The target is a type I restriction enzyme R protein N-terminal domain-containing protein from Cyanophyceae.

Target sequence: MALTSELAKREILISPVVTELIRFTQAELRIEYPLKVSNYLQGSLDYLLRMGSSHALIVIEAKRDDVESGFTQLLAELVAVDQWEKAPQSTLLVGAVSTGNLWQFGILNRTTKQFTQGLNAYLVPNDLDALMRVLVSVLKDGANAIKE

Starting minibinder: MFNPTEFEIPKLKSKEGVRAARKFIKALKEFVEDNNKDENGIKFKLTTEETEDEDGETTFKIKLERV

In silico complex, binder last:
């Protein structure tokens, strides 16, 4: 019951993963971040994690039940990051969609404009260690951690 | 059926705001078009609507669906 809302899934299931990720990486976390595409246009990101002003970032999109609609929203958000005045220099932009239990990655290639869903789905808690390893690697080493 | 990602950029009064919204929508269109050329990848359908009211204020509606 308590985990049927997106908010409950964010607070109970997703936030502990994000908190632990910060402990390992010291990434800067923003929640409900107003991403300014320009002075006149902004959107909101559920979770944004960054390694300072470097190229490594992750956008996390929380959804109640529907990972597929999460990927459409993640695509729009990563395109907004591509257009952002503070956009990273990296060619690959990484995001994840999570329902709390299920986590899947999406990668946007800014040069080819291809959006690729990561091959693995991670089911928390069974795959928590593997999920954490990938998240840490993305923040430290970039999108190569989840490519192929 | 449908539960596409749908969002609205509400009434923009300034020419600069309208231009910024059009630029973002153009970028989104280009990403979707180029992405959809890959036969093996995830494909998307993008629908956009731009309307101007009597006061000259512009609204954009954006609908992004996974095919």
């Amino acid at each position: 019951m308590a985990l049927t809302s997106e908010l409950a899934k964010r607070e109970i299931l997703i936030s502990p993963v994000v908190t632990e990720l910060i402990r390992f990486t010291q990434a800067e976390l923003r929640i409900e971040y107003p991403l300014k595409v320009s002075n006149y246009l902004q959107g909101s990101l559920d979770y944004l994690l960054r390694m300072g002003s470097s190229h490594a970032l992750i956008v996390i999109e929380a959804k109640r039940d529907d990972v597929e609609s999460g990927f459409t929203q993640l695509l729009a958000e990563l395109v907004a990051v591509d257009q952002w005045e503070k956009a990273p220099q990296s060619t690959l932009l990484v995001g994840a969609v999570s329902t709390g239990n299920l986590w899947q990655f999406g990668i946007l290639n800014r040069t080819t404009k291809q959006f690729t869903q990561g091959l693995n789905a991670y089911l928390v808690p069974n795959d928590l260690d593997a999920l954490m390893r990938v998240l840490v690697s993305v923040l430290k080493d970039g999108a190569n951690a989840i490519k192929e | 059926m449908f539960n596409p990602t749908e969002f609205e950029i509400p009434k923009l009064k300034s020419k600069e705001g309208v231009r910024a919204a059009r630029k973002f929508i153009k970028a989104l269109k280009e990403f979707v078009e180029d992405n959809n050329k890959d036969e093996n990848g995830i494909k998307f359908k993008l629908t956009t609507e731009e309307t101007e009211d009597e006061d000259g204020e512009t609204t954009f509606k954006i609908k992004l669906e996974r095919v």

All structures here are computed, so every effect on binding is a prediction rather than a measurement.

The first mutant is A20E/F31V/E65Q. Binder Phe31 lies against target Val79, Asp82, Leu108, Arg110 and Lys113, while Ala20 grazes target Ser38 and Leu41, and Glu65 grazes Thr72. With these mutations, the predicted hold on the target tightens, and the mutant becomes the incumbent. Glu20 hydrogen-bonds to target Ser38, Val31 fits against Leu75, Leu108 and Lys113, and Gln65 stays peripheral. Binder Leu12 and Ser14 also engage target Tyr40. The new hydrogen bonds and the smaller residue 31 may both help.

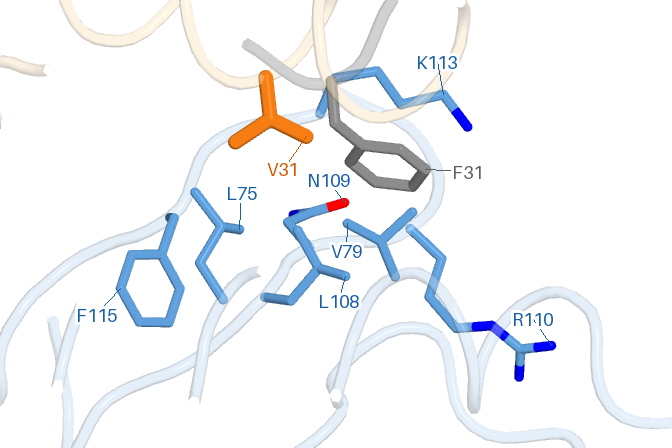
F31V, with the old side chain gray, the new one orange, and target residues including Leu75, Leu108 and Lys113 blue. Only one of the repeated predictions is pictured each time, with dashes for its possible hydrogen bonds; the text counts only contacts that most of the models share.

T5I/F7L/K23H alters binder Thr5, hydrogen-bonded to target Thr72 and Gln73, along with Phe7 on target Ala76 and Lys23 on Gln83. This mutant is predicted to stick worse than the incumbent. Ile5 and His23 keep their neighbors without the hydrogen bonds, and Leu7 scarcely reaches Ala76. Losing the aromatic ring may be part of the cost.

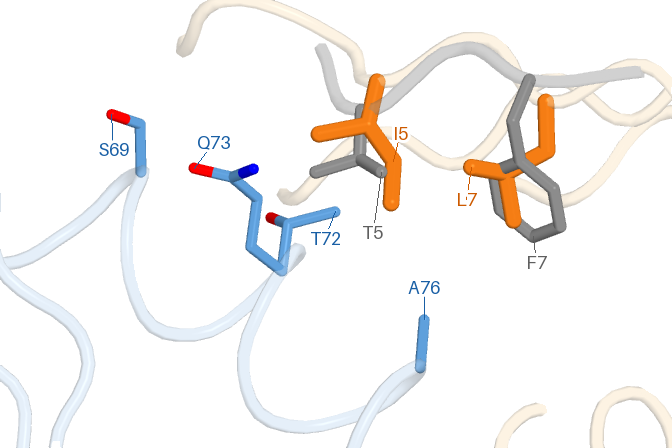
T5I/F7L beside target Ser69, Thr72, Gln73 and Ala76.

K23S/F24N/R66M replaces binder Lys23 on target Gln83, Phe24 across target Leu41, Val79, Ala80 and Gln83, and Arg66 at target Glu68 and Gln117. Afterward, computed affinity is far lower. No reliable binding pose emerges, plausibly because a small polar asparagine cannot cover the largely nonpolar patch under Phe24.

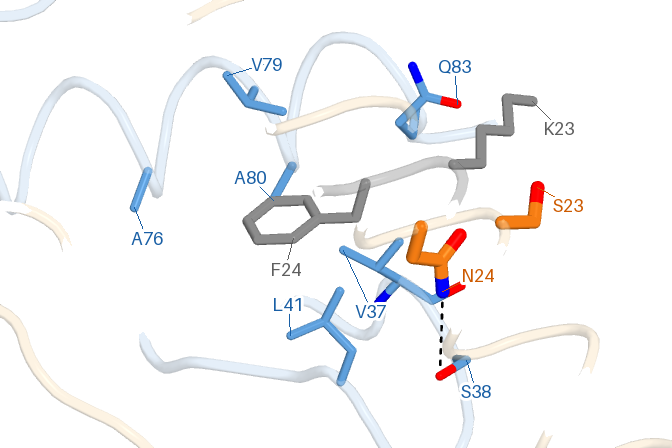
F24N/K23S near target Leu41, Val79, Ala80 and Gln83.

F7L/A27I/N35H changes binder Phe7 on target Ala76, Ala27 near Val79 and Gln83, and Asn35, which hydrogen-bonds to the backbone of target Phe115. Relative to the incumbent, it sharply lowers predicted affinity. Leu7 and Ile27 reach more of the target and His35 keeps the bond, but binder Ser14, Asp34 and Ile42 lose contacts with target Tyr40, Lys113 and Phe115, respectively. The binder may have shifted as a whole.

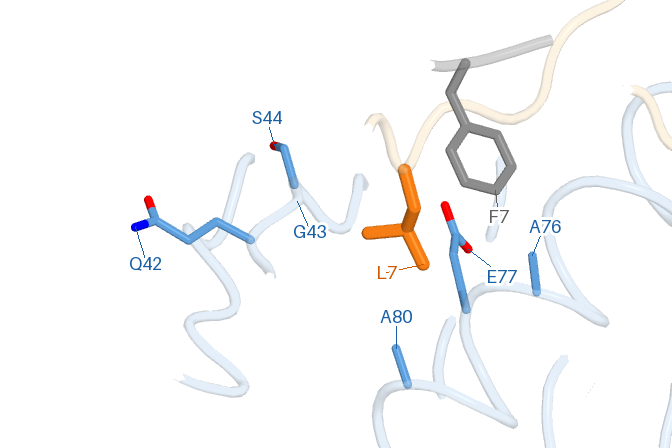
F7L near target Gly43, Ala76 and Glu77, with the old binder overlaid on the new pose.

F2R/L64F replaces binder Phe2, resting on target Glu68, and Leu64, resting on Thr72 and Leu75. The modeled hold loosens. Arg2 finds no lasting partner, Phe64 trades target Leu75 for Ala76, and binder Leu12 leaves Tyr40. The ring may fit this spot less well than leucine.

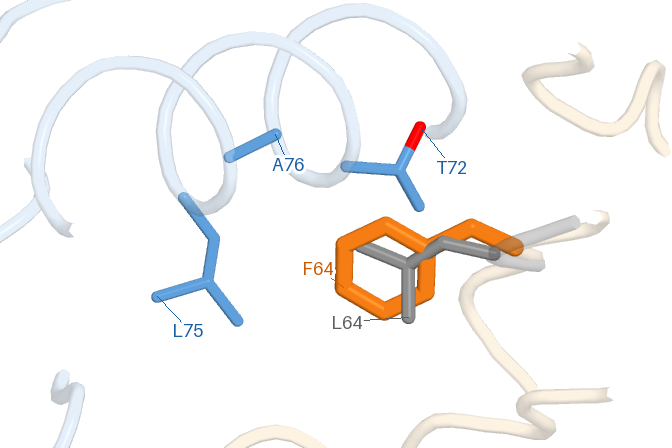
L64F beside target Thr72, Leu75 and Ala76.

I9F/E16W/F24W enlarges binder Ile9 on target Leu41, Glu16 on Tyr40, and Phe24 on the Val79 patch. This binder is expected to stick far worse than the incumbent. It has no dependable pose, perhaps because the added bulk crowds the interface.

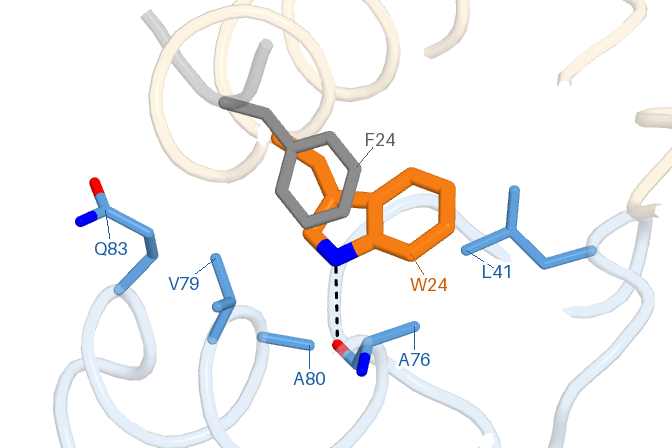
F24W among target Leu41, Val79, Ala80 and Gln83.

F2W/E16V/I42F changes binder Phe2 on target Glu68, Glu16 on Tyr40, and loop residue Ile42 on target Phe115 through Gln117. After these mutations, predicted affinity is lower. Val16 stays on Tyr40 and Phe42 adds target Phe71, but Trp2 disengages, binder Leu12 leaves Tyr40, and Arg66 loses its bond to Gln117. The losses seem to outweigh the gains.

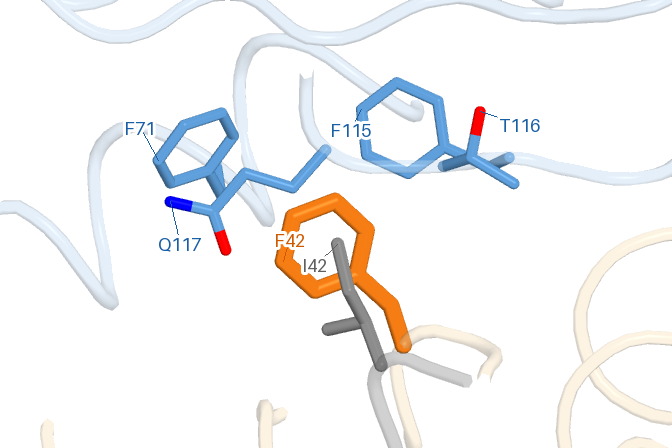
I42F beside target Phe71, Phe115, Thr116 and Gln117.

S14T/F24L alters binder Ser14, hydrogen-bonded to target Tyr40, and Phe24, which reaches from target Leu41 to Gln83. Against the incumbent, the pair lowers computed affinity. Thr14 touches Tyr40 without the bond, and Leu24 keeps to the target helix but misses Leu41. Leucine is probably too small to span the patch.

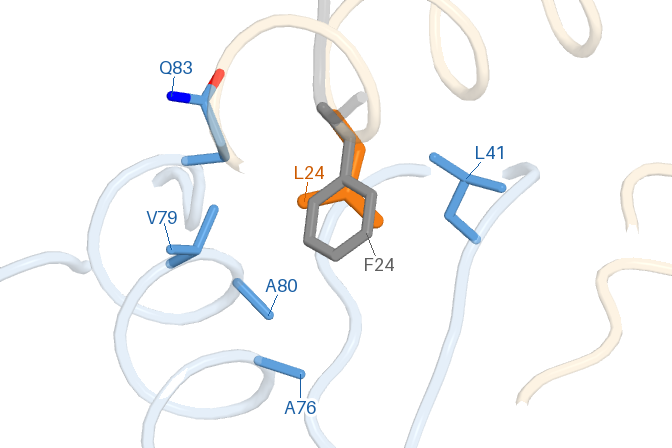
F24L near target Leu41, Val79, Ala80 and Gln83.

F2R/T5Y replaces binder Phe2 on target Glu68 and Thr5, bonded to Thr72 and Gln73. The predicted hold is about unchanged, and the incumbent stays. Arg2 now forms a salt bridge with Glu68, and Tyr5 lies across target Thr72, Gln73 and Ala76. These contacts may offset the lost hydrogen bonds.

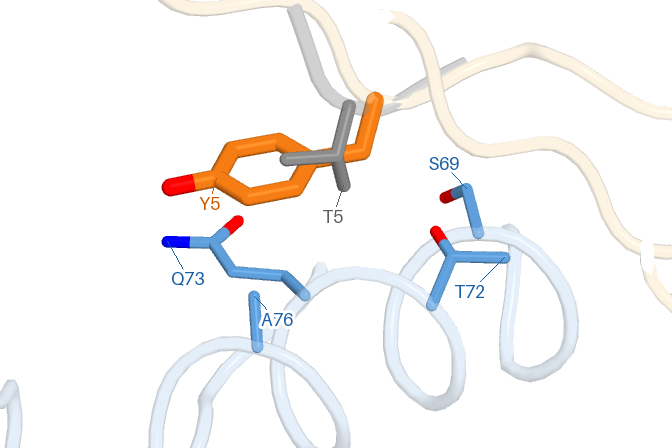
T5Y beside target Ser69, Thr72, Gln73 and Ala76.

L12M/N35F changes binder Leu12 on target Tyr40 and Asn35, bonded to the Phe115 backbone. The mutant is predicted to stick about as well as the incumbent and is not kept. Met12 disengages, Phe35 leans on Phe115 without the bond, and binder Arg66 gains target Thr72. The contacts do not clearly explain why the losses cost so little.

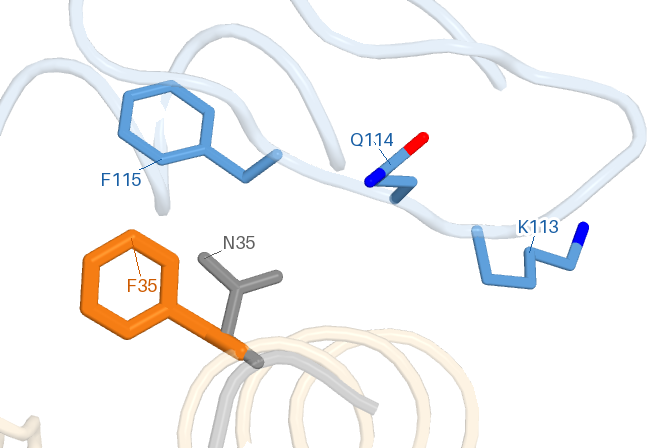
N35F beside target Lys113, Gln114 and Phe115.

E20R/L28F/V31Y alters the binder helix, where Glu20 bonds to target Ser38, Leu28 touches Leu75, and Val31 meets Leu75, Leu108 and Lys113. Afterward, modeled affinity is far lower. The binder cannot be placed with confidence, and neighboring rings competing for room around Leu75 are a possible cause.

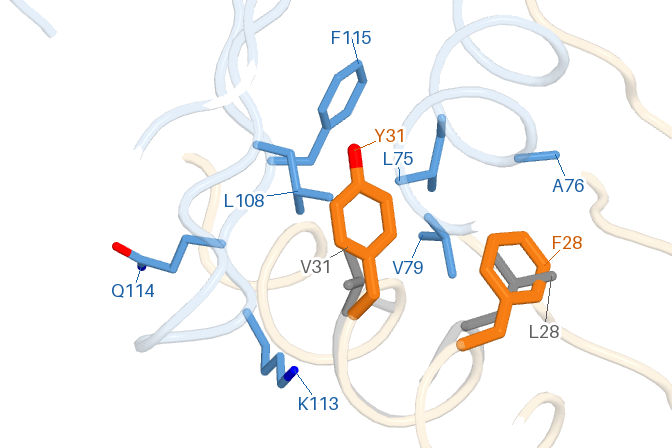
V31Y/L28F overlaid on the earlier design's pose, near target Leu75, Val79, Leu108 and Lys113.

F7Y/L28F/R66E replaces binder Phe7 on target Ala76, Leu28 on Leu75, and Arg66 at Glu68 and Gln117. With the incumbent as baseline, it greatly lowers predicted affinity. No convincing pose remains. Glu66 may repel target Glu68, though L28F, shared with the previous mutant, is also suspect.

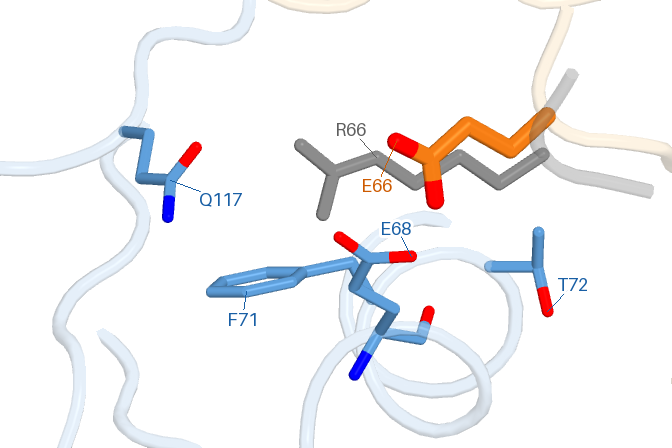
R66E near target Glu68, Phe71, Thr72 and Gln117.

F2P/N35T changes binder Phe2 on target Glu68 and Asn35 on Phe115. The computed hold tightens, and this mutant becomes the incumbent. Pro2 only skims Glu68, while Thr35 keeps both the packing and the backbone bond at Phe115. Binder Val31 gains target Val79, Ile42 gains Phe71, and Asp34 makes a backbone hydrogen bond to Gln114. Closer seating may explain the gain, but neither mutation is tested alone.

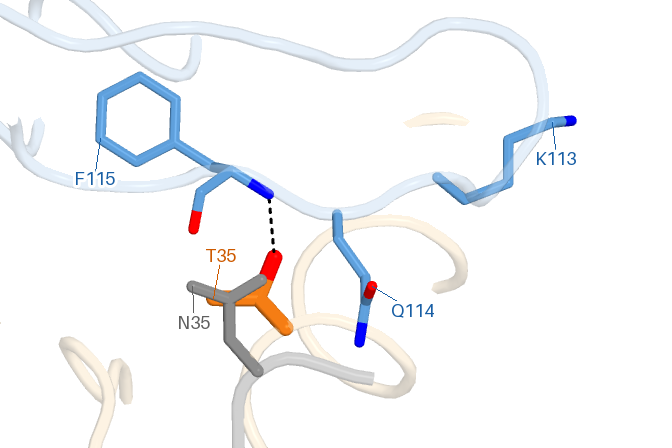
N35T beside target Lys113, Gln114 and Phe115.

L12Q/L28K/F44M replaces binder Leu12, grazing target Tyr40, Leu28, grazing Leu75, Ala76 and Val79, and Phe44, seated on Thr72, Leu75 and Phe115. The mutant is expected to stick far worse than the incumbent. Its pose is unresolved. A charge beside nonpolar residues and the loss of the Phe44 ring could each disrupt the core of the interface.

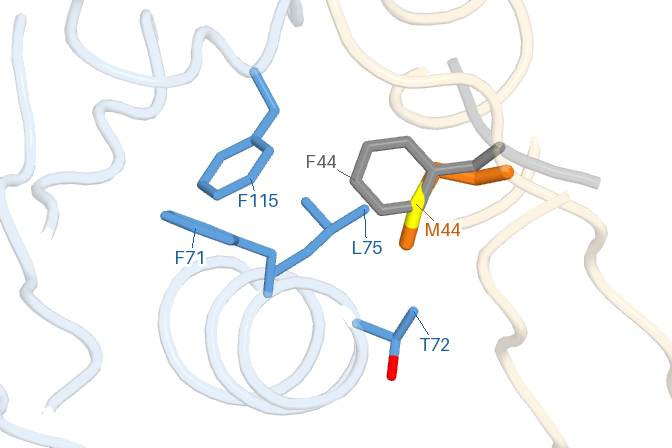
F44M among target Phe71, Thr72, Leu75 and Phe115.

F24L/T35I/I42T changes binder Phe24 on the target's Val79 patch, Thr35 on Phe115, and Ile42 on Phe71, Phe115 and Gln117. After this, predicted affinity is far lower. No trustworthy pose appears, possibly because nonpolar packing thins at positions 24 and 42 together.

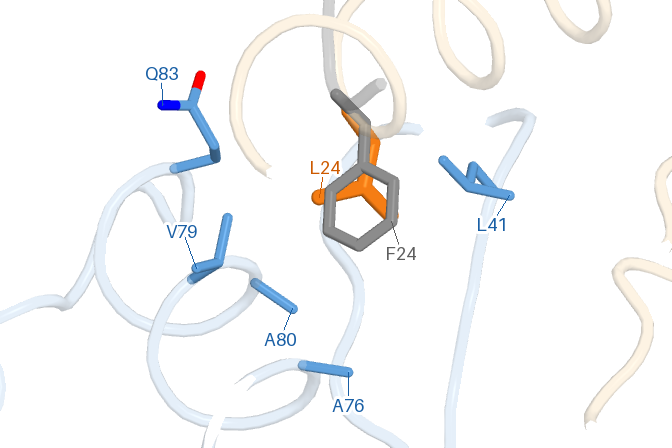
F24L near target Leu41, Val79, Ala80 and Gln83.

P2D/S14A/L64E alters binder Pro2 near target Glu68, Ser14 on Tyr40, and Leu64 on Thr72. Compared with the incumbent, it steeply lowers computed affinity. Asp2 has no stable contact, while Ala14 and Glu64 keep their neighbors, so the contacts explain little. Partly burying Glu64, or adding negative charge near target Glu68, may be costly.

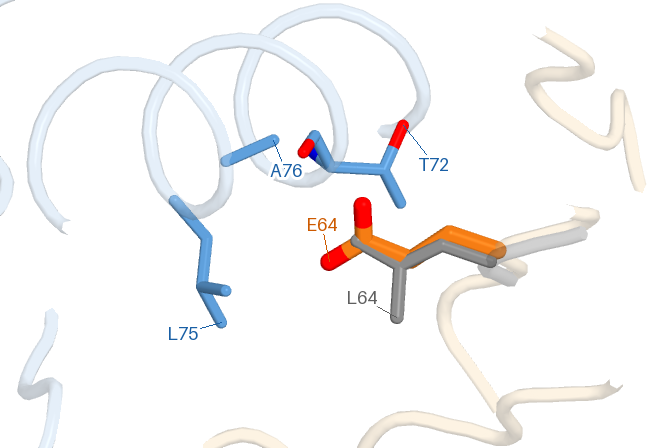
L64E beside target Thr72, Leu75 and Ala76.

N3P/D34N replaces binder Asn3, brushing target Asp66 and Ser69, and Asp34, engaged with Lys113 and Gln114. The modeled hold is essentially unchanged, so the incumbent stays. Pro3 makes no lasting contact, while Asn34 keeps its partners and adds a bond to the target Thr112 backbone. That bond may compensate for lost charge attraction to Lys113.

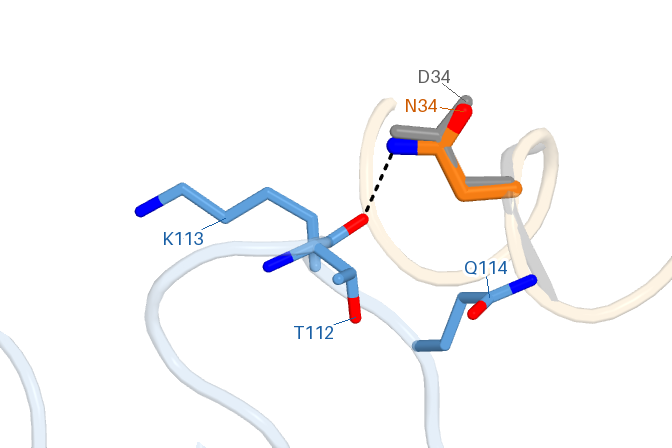
D34N beside target Thr112, Lys113 and Gln114.

E20N/T35N changes binder Glu20, bonded to target Ser38, and Thr35, bonded to Phe115. This binder is predicted to stick far worse than the incumbent. Asn20 hardly reaches Ser38. Asn35 keeps its bond, but binder Ser14, Val31 and Ile42 lose target Tyr40, Val79 and Phe71, respectively. Both the shorter reach at 20 and looser seating may contribute.

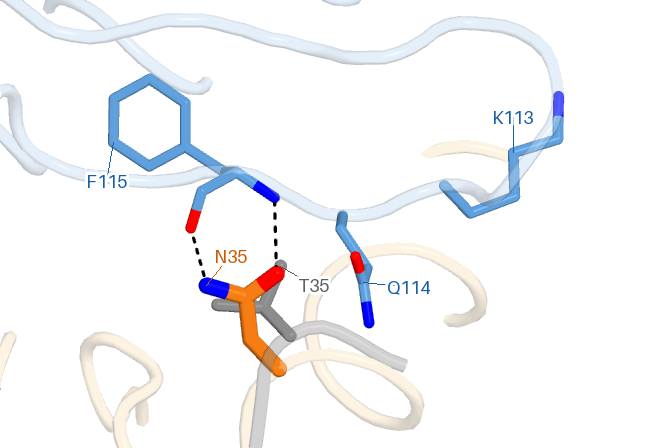
T35N beside target Lys113, Gln114 and Phe115.

E20H/D34N/I42P replaces binder Glu20 at target Ser38, Asp34 at Lys113 and Gln114, and Ile42 on Phe71, Phe115 and Gln117. Afterward, predicted affinity is about the same, and the incumbent stays. His20 preserves the Ser38 bond, suggesting that hydrogen bonding matters more there than negative charge. Pro42 gives up most of its packing, perhaps offset by Asn34 bonding to target Thr112 and binder Thr5 gaining contacts with Thr72 and Gln73.

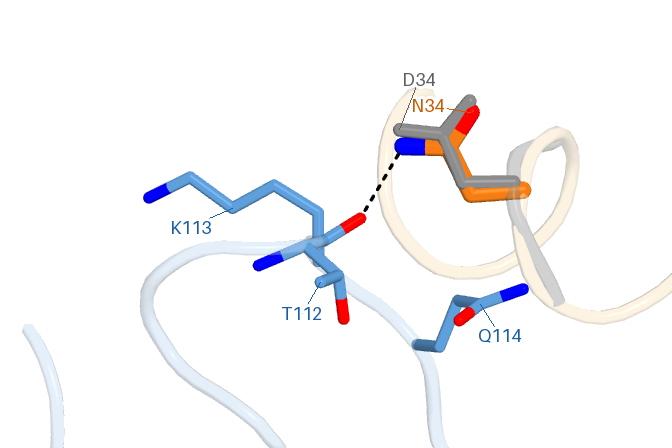
D34N near target Thr112, Lys113 and Gln114.

The best design overall carries F2P/A20E/F31V/N35T/E65Q. It is predicted to bind better than the starting design, with a confidently modeled interface.

Final sequence: MPNPTEFEIPKLKSKEGVREARKFIKALKEVVEDTNKDENGIKFKLTTEETEDEDGETTFKIKLQRV

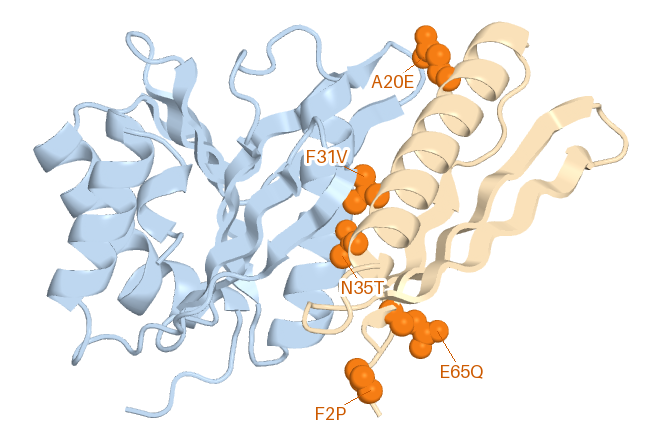
The final complex, with the target pale blue, the binder pale orange, and side chains that differ from the start as orange spheres.

The predictions favor a nonpolar binder face over the target helix from Phe71 to Gln83. Phe24 bridges target Leu41 and Val79, Phe7 covers Ala76, compact Val31 fits among Leu75, Val79 and Leu108, and Ile42, Phe44 and Leu64 cover the area around target Thr72 and Phe115. Every mutant replacing Phe7, Phe24, Leu28, Phe44 or Leu64 fares worse, though always alongside other mutations.

At the rim, the predictions favor a residue 20 that can hydrogen-bond to target Ser38, such as glutamate or histidine. They also favor Thr35 against the target Phe115 backbone, introduced together with Pro2, and Arg66 beside target Glu68 and Gln117. Binder positions 3, 5 and 34 appear to tolerate some variation. The models argue against resizing Phe24, putting rings at 28 and 31 together, placing charge at 28 or 64, and adding acidic residues near target Glu68.